Q: The target is small ribosomal subunit protein bS6 from Cyanobacteriota.

Target sequence: MTHDPYYETMYILRPDIPEEEVESHLTKYRDMLVEAGAEVLDNQMRGKRRLAYPIAKHKEGIYVQLSHNGDGQHVAVLEKAMRLSEDVIRYLTVKQEGPLPAPRVMPGSEAAQQQQAEAAASAD

Starting nanobody, numbered sequentially along the chain: QLQLVESGGGLVQAGGSMRLSCAASRNSLFDYTGWHRQAPGKQRELVAKIILGVITYADSVKGRFTISRDNTKNTVYLQMNSLKVEDTAVYYCAAITAEDNTLYWGQGTQVTVSS

A: All structures and outcomes here are computed predictions, and real binding may differ.

Q: What happens with Y32M, in the binder's CDR1?

A: Y32 rests against the target's V94 and hydrogen-bonds to its Q96. Predicted affinity falls sharply with methionine, so the starting design remains the current lead. The candidate cannot be placed reliably on the target, leaving no new contacts to interpret. Losing both the ring and its hydroxyl is a plausible cause.

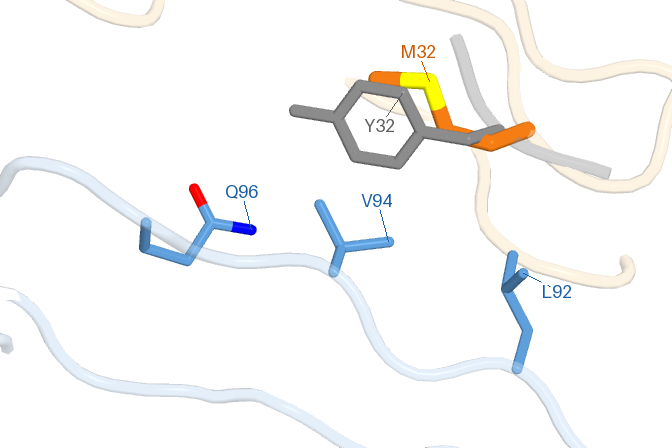
Y32M, with the old side chain in gray, the new one in orange and target residues L92, V94 and Q96 in blue. Here and below, any dashes link polar atoms that lie close in one sampled model; the discussion ignores those that don't recur across predictions.

Q: And D31E, next door?

A: The binder's D31 forms a hydrogen bond with target Y53 and a salt bridge with target R90. Predicted binding is essentially unchanged, and the mutation is not kept. Glutamate makes both interactions too, although binder K49 loses its hydrogen bond to target Q96. The site seems to accept an acidic side chain of either length.

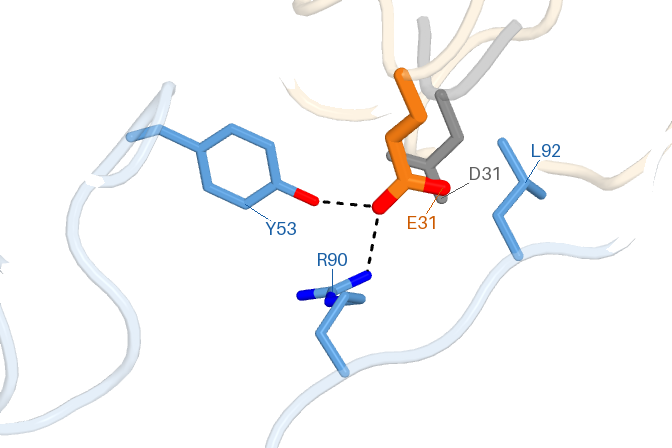
D31E beside target residues Y53, R90 and L92.

Q: How does V54I fare in CDR2?

A: V54 lies against the target's M10, R46, R49 and Y63. This candidate ranks about level with the current lead, so valine stays. Isoleucine touches the same residues except R46, and binder K49 no longer bonds to target Y6. The extra carbon apparently finds nothing useful to cover.

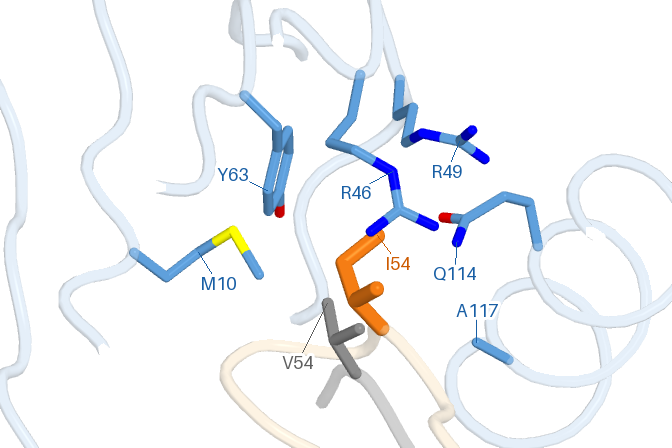
V54I with target residues M10, R46, R49 and Y63.

Q: What about K49Q, also in CDR2?

A: K49 forms a salt bridge with target E8 and hydrogen-bonds to target Y6 and Q96, also resting against the latter. Predicted affinity holds roughly steady, and lysine is retained. Glutamine keeps only the bond to Q96, while the binder's Y32 and E45 lose their hydrogen bonds. A long, neutral polar side chain appears able to stand in for the charge here.

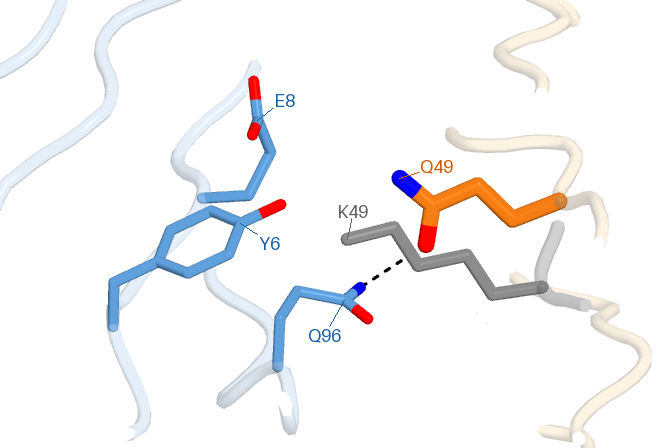
K49Q near target residues Y6, E8 and Q96.

Q: What does T56R do in the same loop?

A: T56 touches P101 in a target loop. The modelled interface is neither better nor worse overall, so the current lead stands. Arginine hydrogen-bonds to target Q65 but sits near the target's positively charged R46 and R104. The new bond and the repulsion may offset each other.

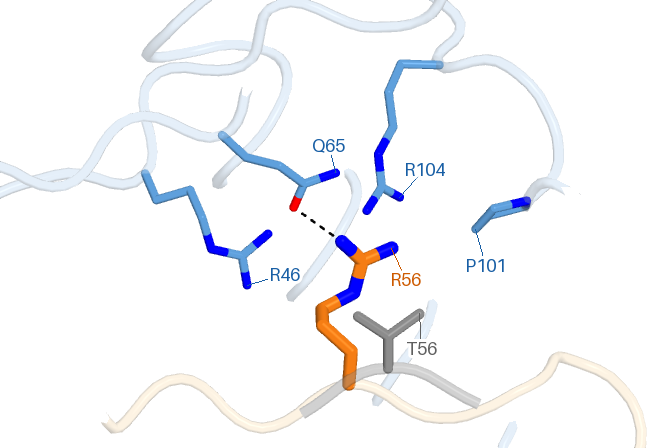
T56R among target residues R46, Q65, P101 and R104.

Q: How about N101R, in the binder's CDR3?

A: N101 only grazes target L92. The mutation is predicted to strengthen binding greatly, and this candidate becomes the current lead. Arginine forms a salt bridge with target E79 and lies against target Y91, while the backbone of binder A98 gains a hydrogen bond to target R90. The longer side chain probably reaches surface that asparagine leaves unused.

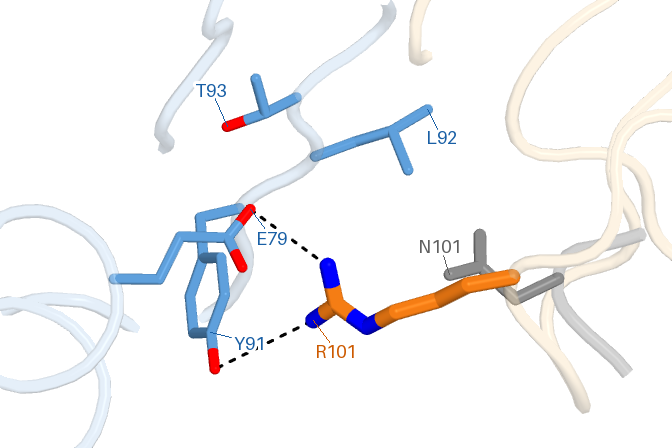
N101R with target residues E79, Y91, L92 and T93.

Q: Back in CDR2, what comes of T56D?

A: In the current lead, T56 has no consistent contact with the target. Predicted binding is improved, and T56D is carried forward with N101R. Aspartate forms a salt bridge with target R46, despite lying near the target's acidic E8. Framework contacts also grow, while binder K49 loses touch with target Q96. Since arginine brings no gain at this position, a charge complementary to R46 is the likely advantage.

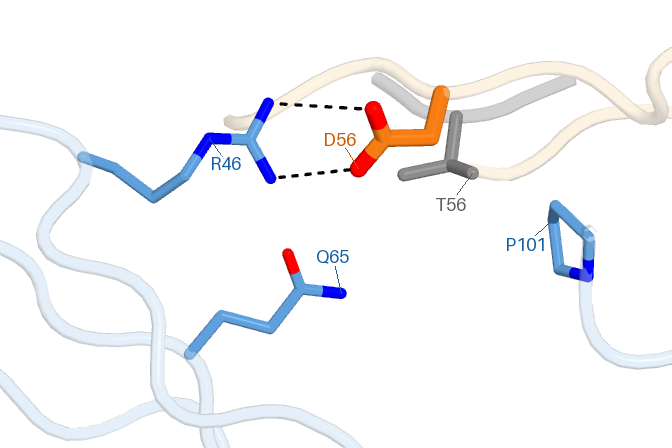
T56D beside target residues R46, Q65 and P101.

Q: And S28A, in CDR1?

A: S28 makes no lasting contact with the target. Predicted binding is effectively unchanged, so serine stays. Alanine makes none either, which suggests that this position lies outside the interface.

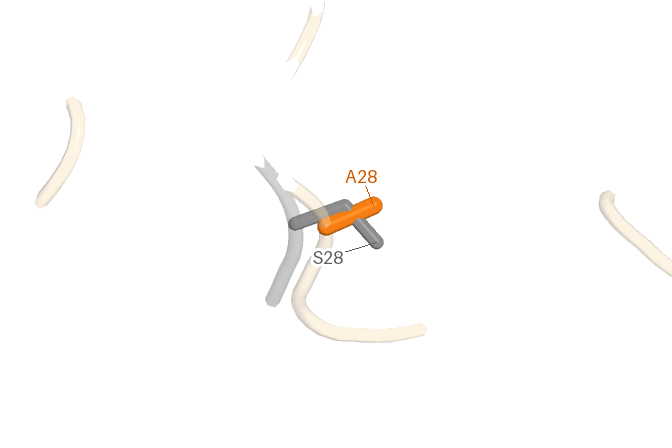
S28A, with no target residue close enough to be drawn.

Q: What is the effect of Y32K?

A: The binder's Y32 still touches target V94 and bonds to target Q96. The modelled interface deteriorates severely, and the mutation is dropped. Lysine reaches V94 but makes no bond to Q96, and the framework loses packing against the target's H3, Q96 and E97. A flexible chain seems a poor substitute for a rigid ring with a polar tip.

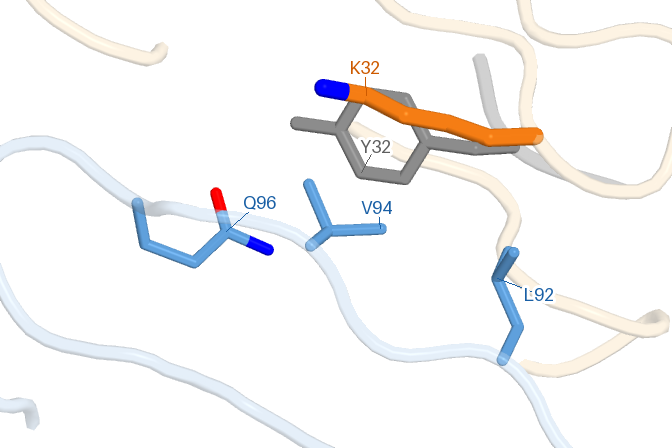
Y32K near target residues L92, V94 and Q96.

Q: How does K49E compare with the current lead?

A: The binder's K49 now rests against target E8 and forms a salt bridge with it. This candidate ranks far lower and is set aside. Glutamate hydrogen-bonds to target Q96 but puts a negative charge beside E8, and binder Y32 loses its own bond to Q96. Given that neutral glutamine is tolerated in the starting design, repulsion probably matters more than the missing salt bridge alone.

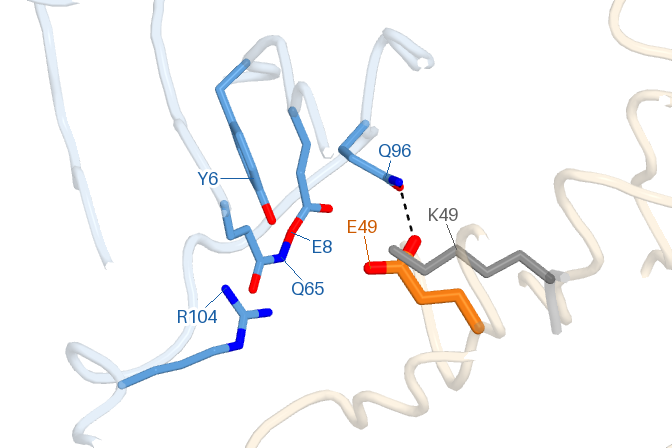
K49E among target residues Y6, E8, Q65, Q96 and R104.

Q: What about A98V, in CDR3?

A: A98 just brushes the target's Y53 and R90. Predicted affinity stays about the same, and alanine is kept. Valine settles against Y53, and binder L52 picks up a contact with target Y91. The contacts do not explain why this added packing brings no benefit.

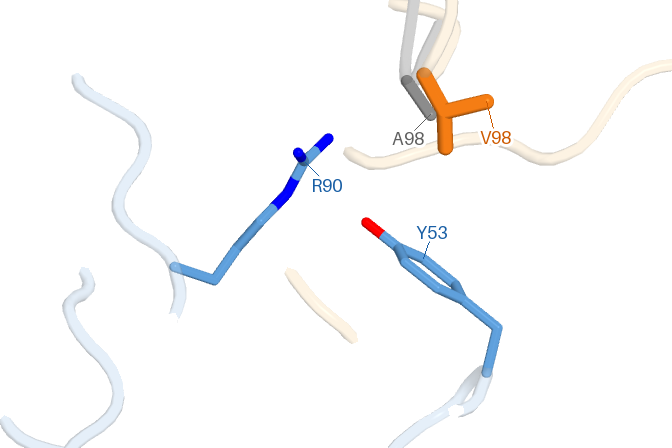
A98V beside target residues Y53 and R90.

Q: What happens with I51M, in CDR2?

A: I51 sits against the target's E8 and M10. Predicted affinity rises, and the mutation joins N101R and T56D in the current lead. Methionine keeps both contacts and extends to target L92 and V94. Its longer, unbranched side chain likely covers more of the hydrophobic surface across these strands.

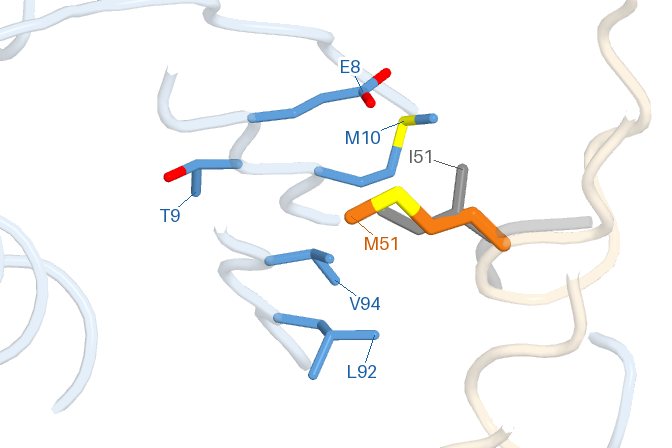
I51M with target residues E8, T9, M10, L92 and V94.

Q: And I96T, in CDR3?

A: The binder's I96 leans on target L92. Predicted binding is greatly reduced, so isoleucine stays. Threonine touches target V94 instead. Binder R101 gains contacts with target T93 and K95, while binder L29 and H36 lose theirs with target Y53 and E97, respectively. A smaller, polar residue may let the nanobody slip into a less favorable position.

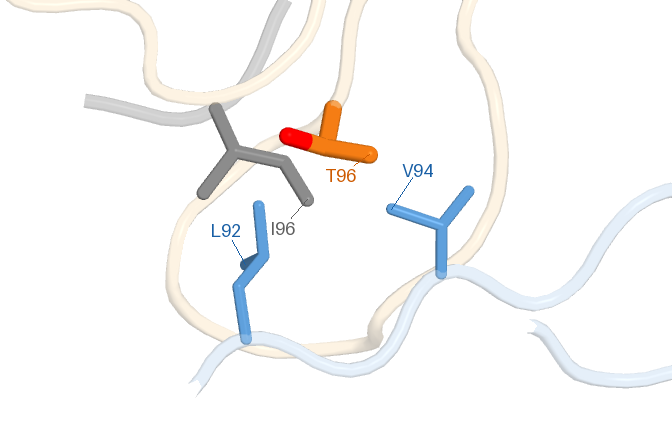
I96T near target residues L92 and V94.

Q: How does Y32E fare?

A: The binder's Y32 has the same partners as before, target V94 and Q96. Glutamate is predicted to weaken binding substantially and is not adopted. It hydrogen-bonds to Q96 but loses V94, and several framework contacts disappear. Lysine keeps only the packing and glutamate only the bond, so tyrosine's value probably lies in supplying both.

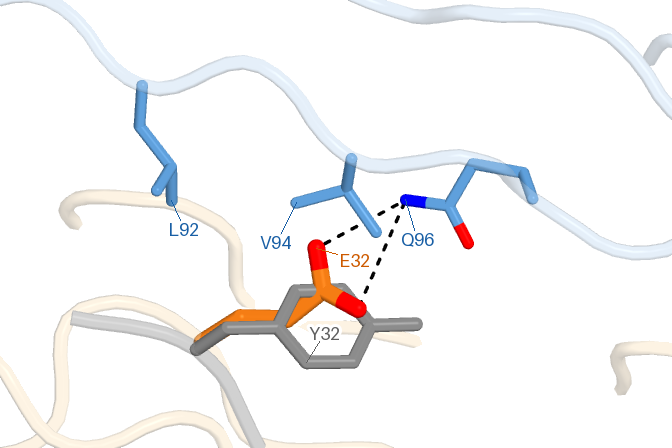
Y32E beside target residues L92, V94 and Q96.

Q: What does K49N do?

A: In the current lead, binder K49 has just its salt bridge to target E8. The candidate ranks lower, and lysine remains. Asparagine loses that pairing and scarcely reaches target Q96. It may be too short to make the hydrogen bond that glutamine offers, though the two mutations are assessed in different backgrounds.

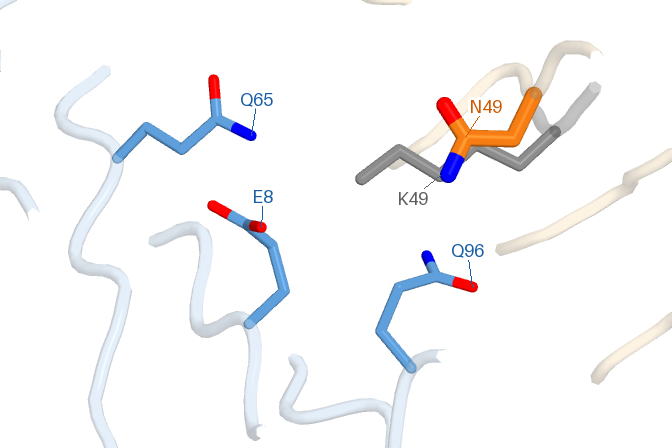
K49N with target residues E8, Q65 and Q96.

Q: How about L52F, in CDR2?

A: L52 nestles among the target's M10, I12, R90 and L92, and its backbone hydrogen-bonds to target Y63. Predicted binding is about the same, so leucine is retained. Phenylalanine adds packing against target Y63 and Y91, but the backbone bond is gone and binder M51 loses target V94. The larger ring seems to trade one set of interactions for another.

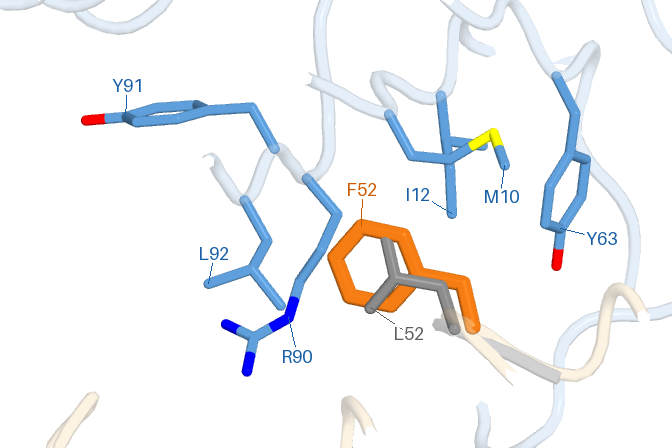
L52F among target residues M10, I12, Y63, R90, Y91 and L92.

Q: Which design ranks highest overall?

A: The one carrying I51M, T56D and N101R ranks far above the start, and its interface is predicted with confidence.

Its sequence is: QLQLVESGGGLVQAGGSMRLSCAASRNSLFDYTGWHRQAPGKQRELVAKIMLGVIDYADSVKGRFTISRDNTKNTVYLQMNSLKVEDTAVYYCAAITAEDRTLYWGQGTQVTVSS

In this model, binder D56 forms salt bridges with both target R46 and R104. Binder R101 lies against target L92 and bonds to the backbone of target Y91, close to the like charge of target R90. Its salt bridge to target E79 is absent, so that pairing may not be the source of its benefit.

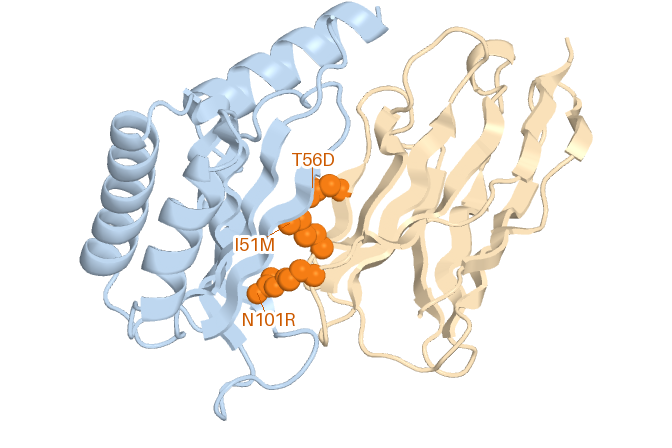
The whole final complex, with the target in pale blue, the binder in pale orange and the side chains from I51M, T56D and N101R as orange spheres.

Q: What does this target want from a binder?

A: The predictions favor hydrophobic cover over the target's strands around M10, I12, L92 and V94. On the binder, that means a long, flexible methionine at 51, nonpolar residues at 52 and 54, and isoleucine at 96. Extra bulk at 52, 54 or 98 brings no clear gain. Binder position 32 does best with tyrosine, which both packs and hydrogen-bonds.

Around that core, the predictions favor acidic binder residues at 31 and 56, facing target arginines, a far-reaching arginine at 101, and lysine or possibly glutamine at 49. The framework takes part too, with binder H36, R44 and L46 holding the target loop at E97 and G98. The changes to avoid in the binder are replacing Y32 with methionine or a charged residue, putting a small polar residue at 96, and making 49 short or, especially, acidic beside the target's E8.